# Designing a minibinder for CheD

Target sequence: MDDYKEKPYFLYPSALYASKEPIWITTVLGSCVAVCMWDPVLKMGGMNHYMLPYWNGNGLASPKFGNIAIDKLIKRMENLGSNRRNLIAKVFGGGEVIETTIGLFHIGDRNIKIAEELLADYRINIKGSSTGGKQGRKIYFNTYTGVVKQKFVRKQNFG

Starting binder sequence: NRYTLEEIIEAFEIALTMAESSFLFIKEFEDELDEENRKEFFRNFLRVTEEIFEDFKDALRKLKEREEEEEEGEEQ

The predicted pose of the binder on its target:
Amino acid sequence: MDDYKEKPYFLYPSALYASKEPIWITTVLGSCVAVCMWDPVLKMGGMNHYMLPYWNGNGLASPKFGNIAIDKLIKRMENLGSNRRNLIAKVFGGGEVIETTIGLFHIGDRNIKIAEELLADYRINIKGSSTGGKQGRKIYFNTYTGVVKQKFVRKQNFG
Amino acid sequence: NRYTLEEIIEAFEIALTMAESSFLFIKEFEDELDEENRKEFFRNFLRVTEEIFEDFKDALRKLKEREEEEEEGEEQ
């Protein structure tokens, strides 16, 4: 499995990516959530990185919204050949890493909730998660093995 | 009007989350990105920022339209 080790795919905010080839996909998460979608039968996977839970019809329907990002990731996996019944998910992020102190935001918690609700609606099991808290997360998802490696990152202080 | 205010708040939430995500991305990956990946990051940043500006413009337009409707209603 030597081709796993060379260069990860860097997944930017609001992007999603799925691959038939064995690769590592990496991203870093604050209040955003990543869903890592894995097909254990075909040994392939994909990841999204969404910023707010729900597109309500205003503006562009884009993967920066959780409901769009999760639907598109499932469809991308199906287009690559997955049977939806075989897909599993792992969910990461949704932390409060930059303290805004405004209670009406709670962006991280809202992003976590939409992943749990929509994946249940799609009948896709969540087989692992690391969500919430006050630290950011750097993750590496192996599309062949389904393994996710995680490192917490320091909360940024502006003094 | 509650719905218009919520749309403006959502636009701010997206902008705040994009700023957070971009800061963390640069901080955590700056030593790992080659020139091509840096260009792709900035291309993505510009694209998402443009989407956010359009969302702000739509929300502000709706707010102004409601202010105009309220002023017209007061003429009677």
């Amino acid at each position: 499995m030597d081709d796993y080790k060379e260069k990860p795919y860097f997944l930017y905010p609001s992007a999603l990516y799925a691959s038939k080839e064995p690769i590592w996909i990496t991203t870093v998460l604050g209040s955003c959530v990543a869903v890592c979608m894995w097909d254990p039968v075909l040994k392939m996977g994909g990841m999204n990185h969404y910023m707010l839970p729900y597109w309500n019809g205003n503006g562009l329907a884009s993967p920066k919204f959780g409901n769009i990002a999760i639907d598109k990731l499932i469809k991308r996996m199906e287009n690559l050949g997955s049977n939806r019944r075989n897909l599993i998910a792992k969910v990461f992020g949704g932390g409060e890493v930059i303290e805004t102190t405004i209670g009406l935001f709670h962006i991280g918690d809202r992003n976590i909730k939409i992943a749990e609700e929509l994946l249940a609606d799609y009948r896709i099991n969540i087989k692992g998660s690391s969500t919430g808290g006050k630290q950011g997360r750097k993750i590496y998802f192996n599309t062949y093995t389904g393994v996710v490696k995680q490192k917490f990152v320091r909360k940024q202080n502006f003094g | 009007n509650r719905y218009t205010l919520e749309e403006i708040i959502e636009a701010f939430e997206i902008a705040l989350t994009m700023a957070e995500s971009s800061f963390l991305f640069i901080k955590e990956f700056e030593d790992e990105l080659d020139e091509e990946n840096r260009k792709e990051f900035f291309r993505n940043f510009l694209r998402v920022t443009e989407e956010i500006f359009e969302d702000f413009k739509d929300a502000l337009r709706k707010l102004k339209e409601r202010e105009e409707e309220e002023e017209e209603g007061e003429e009677q």

The target is CheD, a probable bacterial chemoreceptor glutamine deamidase. The 76-residue binder meets it with two helices. The site runs from the target's Phe10, Tyr12, Val28 and Lys138, past Ser31 and Met51, to Lys64, Phe105 and a loop containing Asn56 and Asn58.

All structures and binding changes here come from computer prediction, not from laboratory measurement. Each candidate makes one or more substitutions in the template, the best binder so far, and is compared with it.

## 1. E28S, F29M and D55N

Problem. In helix 1, Glu28 touches target Val28, Val153 and Lys138, while Phe29 lies against Phe10, Thr26, Thr27, Val28 and Lys138. Asp55 in helix 2 forms a salt bridge with target Lys64. Is the E28S/F29M/D55N variant a predicted gain, a loss or neutral?

Solution. A loss, so the template stays. Ser28 reaches only target Val153, Met29 loses Thr27, and Asn55 gives up the salt bridge. Reduced packing and the missing charge could both contribute.

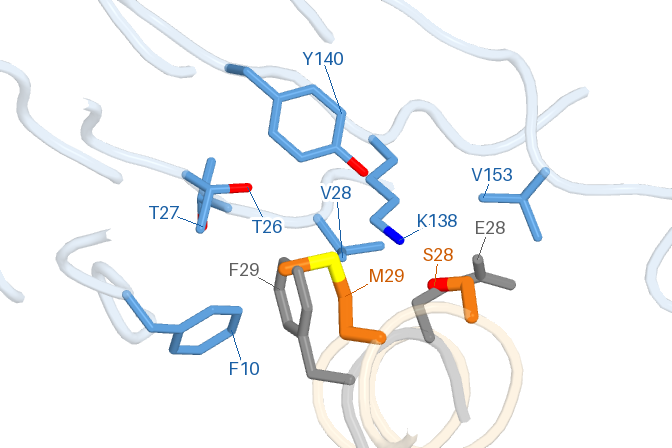
F29M and E28S near target Phe10, Val28, Lys138 and Val153, with old side chains gray, new ones orange and target residues blue. These views use one predicted model apiece and draw its polar contacts as dashes; the text goes by what most predictions agree on, which may be fewer bonds.

## 2. F25L

Problem. Phe25 in helix 1 rests against target Tyr12 and Val28. What is F25L predicted to do to the interaction?

Solution. It loosens it greatly, and the template stays. The binder cannot be placed reliably, so there are no new contacts to interpret. Branched leucine may fit poorly where the flat ring sits.

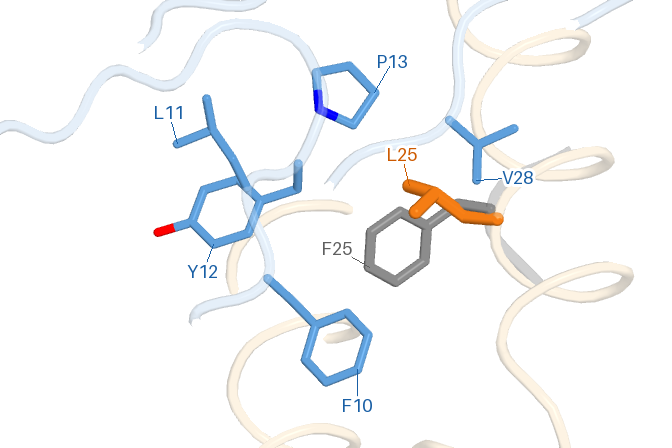
F25L near target Tyr12, Pro13 and Val28.

## 3. I14G

Problem. Ile14 in helix 1 contacts target Met51, Leu52, Lys64 and Phe65. Which way does predicted affinity move with I14G?

Solution. Upward, and this candidate becomes the template. Gly14 only grazes target Met51 and Leu52, and the binder's Glu10 and Glu13 lose contacts too. These losses do not explain the gain. Possibly isoleucine crowds the site, and removing it lets the helix settle better.

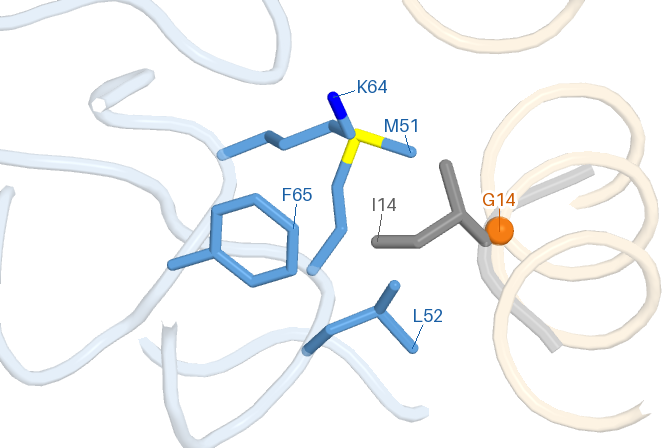
I14G near target Met51, Leu52, Lys64 and Phe65.

## 4. F41M, E51H and I52L

Problem. In helix 2, Phe41 contacts target Tyr12, and Ile52 brushes Lys64. Glu51 touches target Leu60, hydrogen-bonds to Ser62 and pairs with Lys64. Do F41M, E51H and I52L tend to improve or spoil predicted binding?

Solution. They tend to spoil it, so the template stays. Met41 and Leu52 keep similar contacts, but His51 only skims target Leu60. Losing the carboxylate beside a positive lysine is a plausible cause, though it is not tested alone.

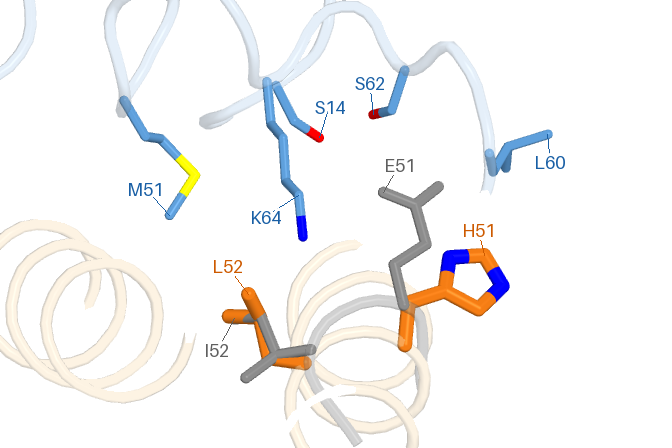
E51H and I52L near target Leu60, Ser62 and Lys64.

## 5. M18V, E20N and K62T

Problem. In helix 1, Met18 touches target Met51, while Glu20 fits among Gly30, Ser31, Val97 and Ile98, hydrogen-bonding to the side chain and backbone of Ser31. Lys62 in helix 2 hydrogen-bonds to target Asn58. With M18V, E20N and K62T, is binding predicted to drop?

Solution. Yes, and the template stays. Val18 keeps target Met51, but Asn20 retains only Ile98 and Thr62 has no lasting partner. Asparagine may be too short for its site, although the other substitutions could share the cost.

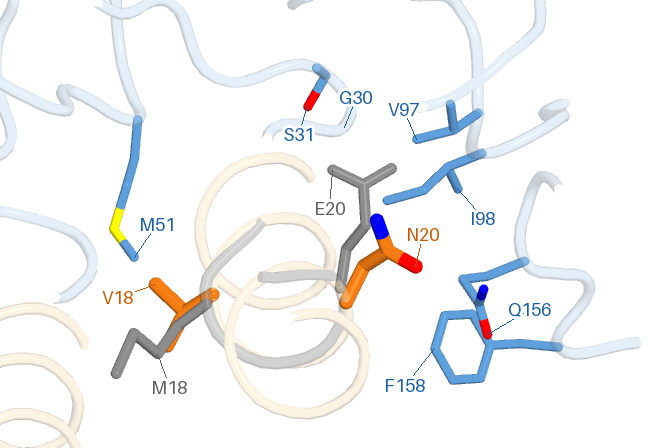
E20N and M18V near target Ser31, Met51, Val97 and Ile98.

## 6. F29E

Problem. The ring of Phe29 in helix 1 covers target Phe10, Thr26, Thr27, Val28 and Lys138. Is predicted binding preserved in the F29E variant?

Solution. No, it is reduced, and the template stays. Glu29 gains a salt bridge to target Lys138 but loses both threonines, and neighbouring binder residues shed contacts. An ion pair apparently cannot replace the ring's broad nonpolar surface.

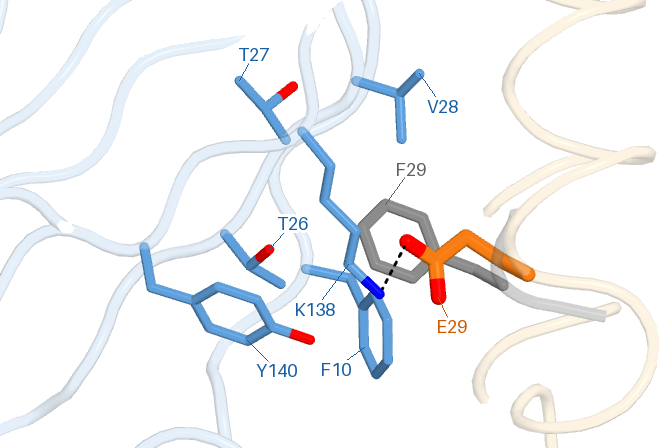
F29E near target Phe10, Thr26, Thr27, Val28 and Lys138.

## 7. T17Q

Problem. Thr17 in helix 1 sits against target Met51 and Ile107. Should T17Q be labelled a predicted gain, a loss or neutral?

Solution. Neutral, so it is not kept. Gln17 retains both contacts and adds hydrogen bonds to target Ser31 and the Met51 backbone. These may merely repay the cost of taking an amide out of water.

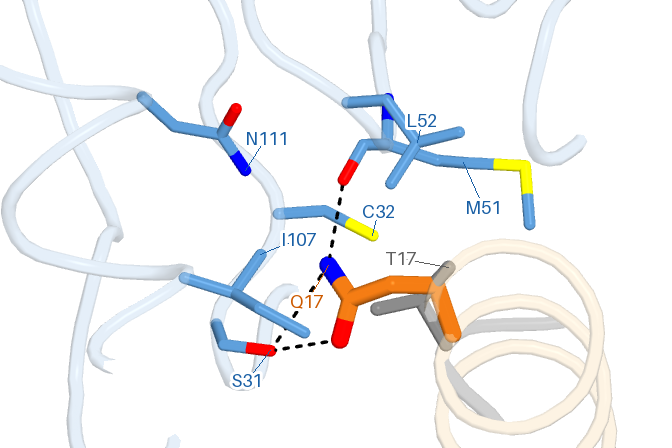
T17Q near target Ser31, Met51 and Ile107.

## 8. E28M

Problem. Glu28 in helix 1 leans on target Val28 and Val153 and makes a backbone hydrogen bond with Lys138. What does E28M do to the modelled interaction?

Solution. Nothing notable, and the template stays. Met28 touches both valines without the hydrogen bond. Since the shorter serine loses target Val28, reach may matter more here than charge.

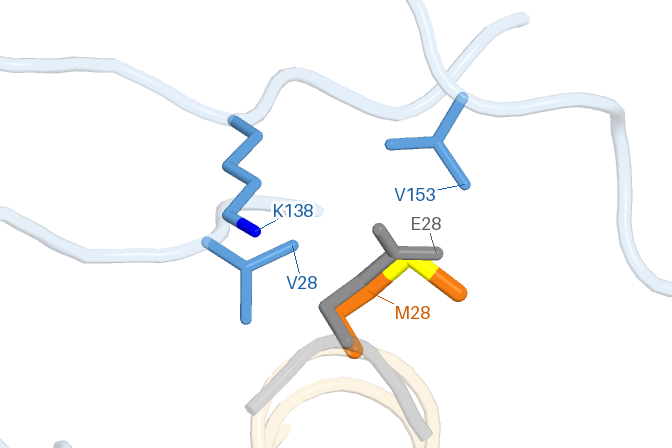
E28M near target Val28, Lys138 and Val153.

## 9. E10Q and M18L

Problem. In helix 1, Glu10 lightly brushes target Leu52, Tyr54 and Phe65, and Met18 contacts Met51. In which direction do E10Q and M18L move the expected affinity?

Solution. Upward, and both enter the template. Gln10 settles against target Phe65, while Leu18 keeps Met51. A neutral amide may suit the aromatic neighbour, and leucine offers less flexible hydrophobic packing, but the credit cannot be divided.

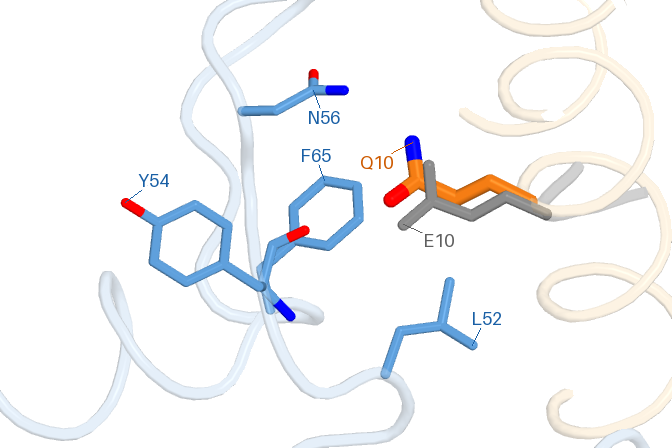
E10Q near target Leu52, Tyr54 and Phe65.

## 10. E7N, T17V and D58S

Problem. In helix 1, Glu7 touches target Asn58, and Thr17 touches Met51 and Ile107. Asp58 in helix 2 skims target Asn58 and Gly59. Are E7N, T17V and D58S predicted to improve or spoil binding?

Solution. They improve it, and all three join the template. Asn7 adds a hydrogen bond to target Asn56, Ser58 makes one to Asn58, and Val17 keeps threonine's partners. Small neutral polar groups plausibly suit the loop, and valine its nonpolar surroundings, but only the combination is assessed.

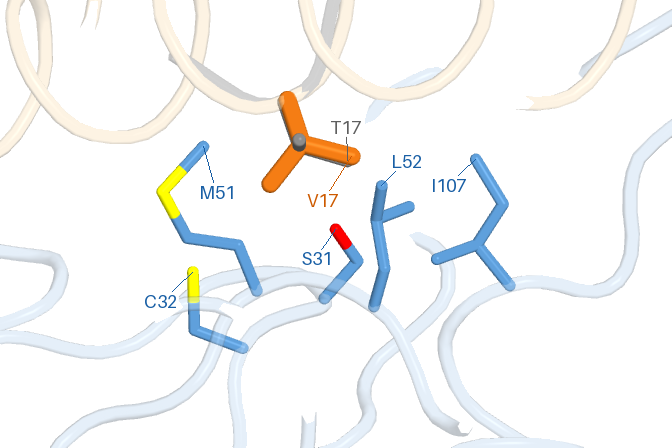
T17V near target Met51, Leu52 and Ile107.

## 11. Q10E and E40D

Problem. In this template, Gln10 in helix 1 touches target Phe65 and hydrogen-bonds to the Tyr54 backbone. Glu40 in helix 2 rests on target Tyr12. Assuming Q10E and E40D are introduced, is binding predicted to drop?

Solution. No, it stays level, and neither is kept. Glu10 makes only glancing contacts, while Asp40 still meets target Tyr12. Glutamine's contacts appear dispensable here, a caution against crediting E10Q alone for the earlier gain.

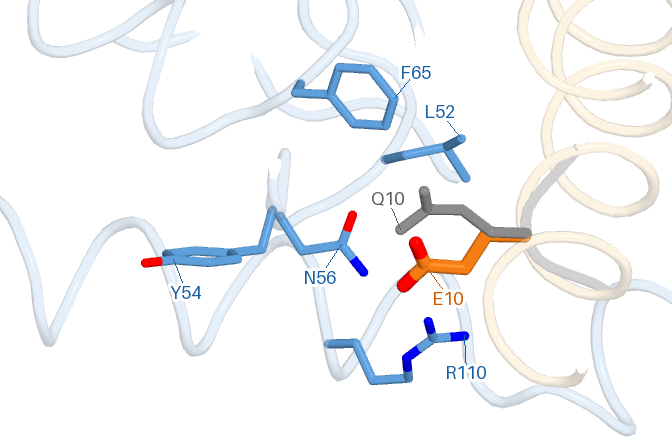
Q10E near target Leu52, Tyr54, Asn56 and Phe65.

## 12. E13I and E72G

Problem. Glu13 in helix 1 contacts target Phe105 and Ile107 and forms a salt bridge with Arg110. Glu72, late in helix 2, has no regular target partner. Is predicted binding preserved with E13I and E72G?

Solution. Yes, essentially, and the template stays. Ile13 keeps target Phe105 and Ile107 and adds Leu52, while Gly72 remains unengaged. Extra hydrophobic contact may offset the lost salt bridge.

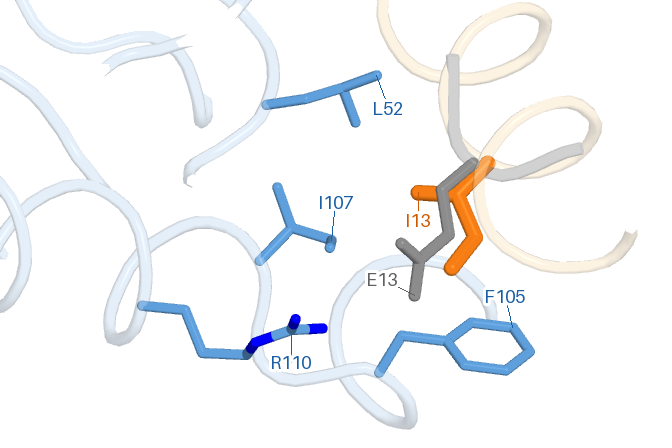
E13I near target Leu52, Phe105, Ile107 and Arg110.

## 13. E20H and F25Q

Problem. In helix 1, Glu20 hydrogen-bonds to target Ser31 and touches Gly30, Val97 and Ile98, while Phe25 meets Tyr12 and Val28. Is the E20H/F25Q variant a gain, a loss or neutral for computed binding?

Solution. Neutral, so the template stays. His20 loses target Gly30 and Ser31 but keeps Val97 and Ile98. Gln25 touches target Pro13 and Val28 and hydrogen-bonds to the Val28 backbone, which leucine's side chain cannot do. That bond may compensate for the missing ring.

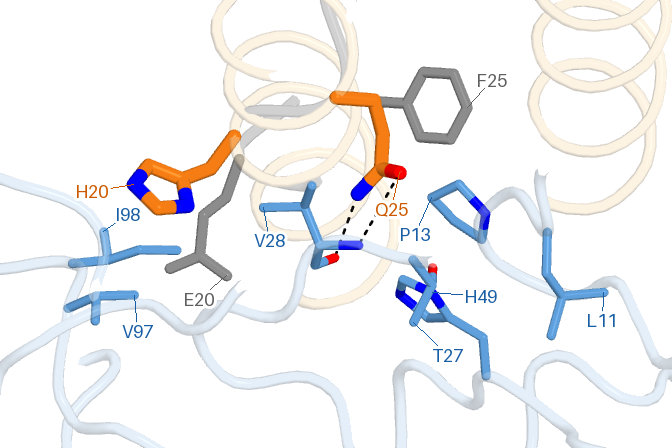
E20H and F25Q near target Pro13, Val28, Val97 and Ile98.

## 14. E32M

Problem. Glu32, at the end of helix 1, touches target Phe10 and forms a salt bridge with Lys138. What effect is E32M expected to have on the interaction?

Solution. The interaction holds about level, and the template stays. Met32 keeps target Phe10, while the binder's Glu28 takes over the salt bridge. The neighbouring acid probably covers for the lost charge.

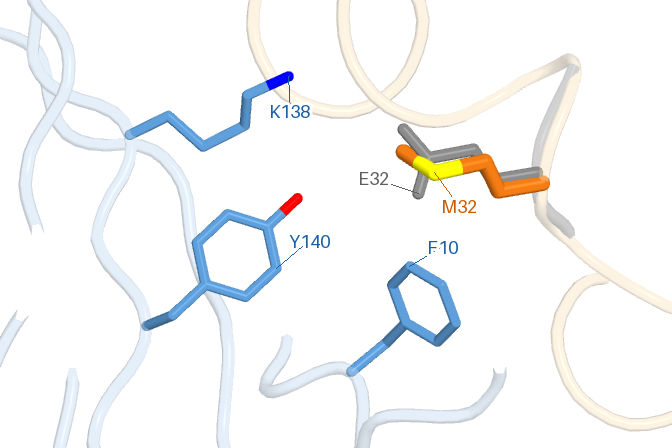
E32M near target Phe10, Lys138 and Tyr140.

## 15. E20D and L33K

Problem. Glu20 in helix 1 spans target Gly30, Ser31, Val97 and Ile98. Leu33, in the loop between the helices, lies against target Phe10. Where does predicted affinity go with E20D and L33K?

Solution. Downward, and the template stays. Asp20 keeps only target Ile98 and the hydrogen bond to the Ser31 backbone, while Lys33 leaves Phe10. Like asparagine, and unlike histidine, aspartate misses target Val97. Short reach may therefore hurt, but so may losing the leucine.

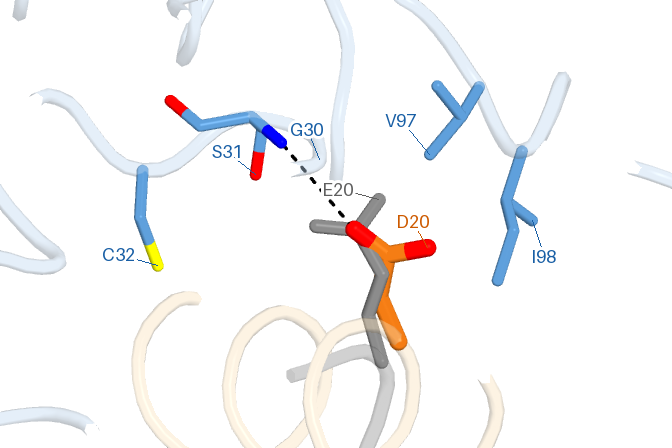
E20D near target Ser31, Val97 and Ile98.

## 16. E28Y

Problem. Glu28 in helix 1 contacts target Val28 and Val153, with a backbone hydrogen bond to Lys138. Does E28Y tend to improve or spoil modelled binding?

Solution. It seems to do neither, and is not kept. Tyr28 makes the same contacts. As with methionine, a side chain long enough to meet both valines appears sufficient.

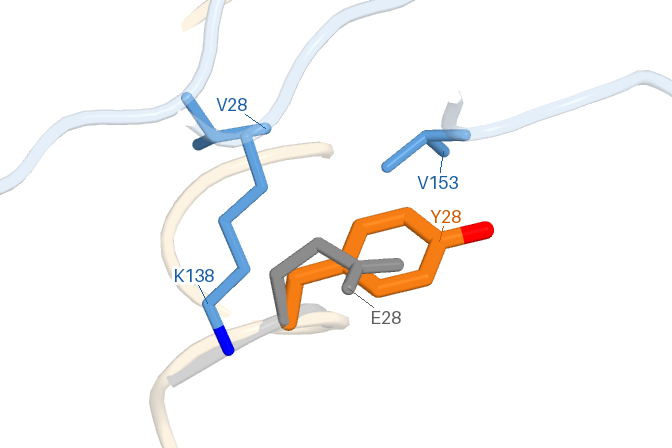
E28Y near target Val28, Lys138 and Val153.

## 17. E32Q and N44G

Problem. Glu32 in helix 1 meets target Phe10 and pairs with Lys138. Asn44 in helix 2 touches target Tyr12 and hydrogen-bonds to the Pro13 backbone. If E32Q and N44G are introduced, is binding predicted to fall?

Solution. No, it stays level, and so the template remains. Gln32 keeps target Phe10, and the binder's Glu28 again pairs with Lys138. Gly44 only grazes target Tyr12, but the binder's Arg47 gains a hydrogen bond to target Ser14, perhaps compensating.

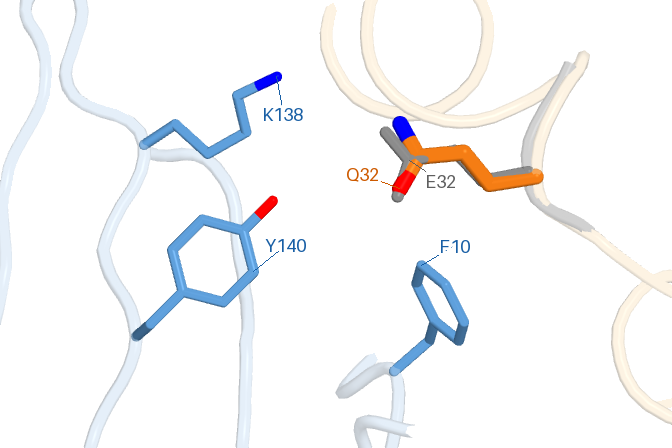
E32Q near target Phe10, Lys138 and Tyr140.

## 18. G14I and N37W

Problem. Gly14 in helix 1 has faint contact with target Met51 and Leu52. Asn37 in helix 2 makes a backbone hydrogen bond with target Tyr12. Does predicted binding survive G14I and N37W?

Solution. No, it is greatly reduced, and the template stays. Ile14 regains target Met51, Leu52, Lys64 and Phe65, while Trp37 trades the hydrogen bond for contact with Phe10. The loss agrees with the earlier benefit of I14G alone, though bulky tryptophan may add to it.

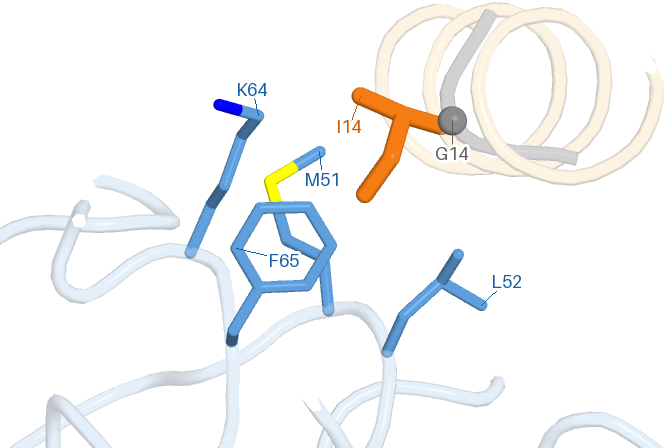
G14I near target Met51, Leu52, Lys64 and Phe65.

## The resulting design

The best design is candidate 10, carrying E7N, E10Q, I14G, T17V, M18L and D58S. It is predicted to bind far better than the starting binder, and its interface is modelled with confidence.

Final binder sequence: NRYTLENIIQAFEGALVLAESSFLFIKEFEDELDEENRKEFFRNFLRVTEEIFEDFKSALRKLKEREEEEEEGEEQ

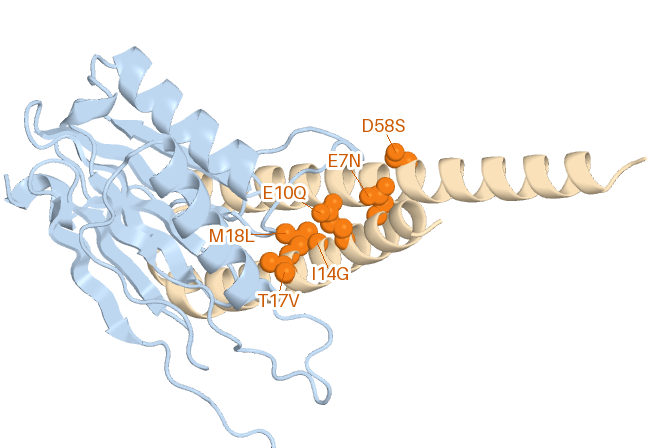
The whole final complex, with the target pale blue, the binder pale orange and side chains that differ from the start as orange spheres.

## What this target wants from a binder

Helix 1 carries most of the interface. The predictions favor phenylalanine at binder position 29, over target Phe10 and Val28, and at 25, beside Tyr12. They disfavor glutamate at 29 and especially leucine at 25, although glutamine at 25 is tolerated alongside His20. At 14 they favor glycine over isoleucine, despite its sparser contacts. Nonpolar Val17 and Leu18 against target Met51 both arrive in favorable combinations.

Binder position 20 appears to need enough reach for target Val97 and Ile98, and glutamate also bonds to Ser31. Combinations that shorten it to aspartate or asparagine fare worse. So do those removing Leu33 from target Phe10, or Glu51 or Asp55 from Lys64, making these sensible residues to retain. Near target Asn56 and Asn58, the favored design offers neutral hydrogen-bonding groups, Asn7 and Ser58.

The predictions leave more freedom at binder positions 13, 28 and 32, where the charge can be removed singly if nonpolar contact remains. They give no reason to add bulk or hydrogen bonds merely to make more contacts.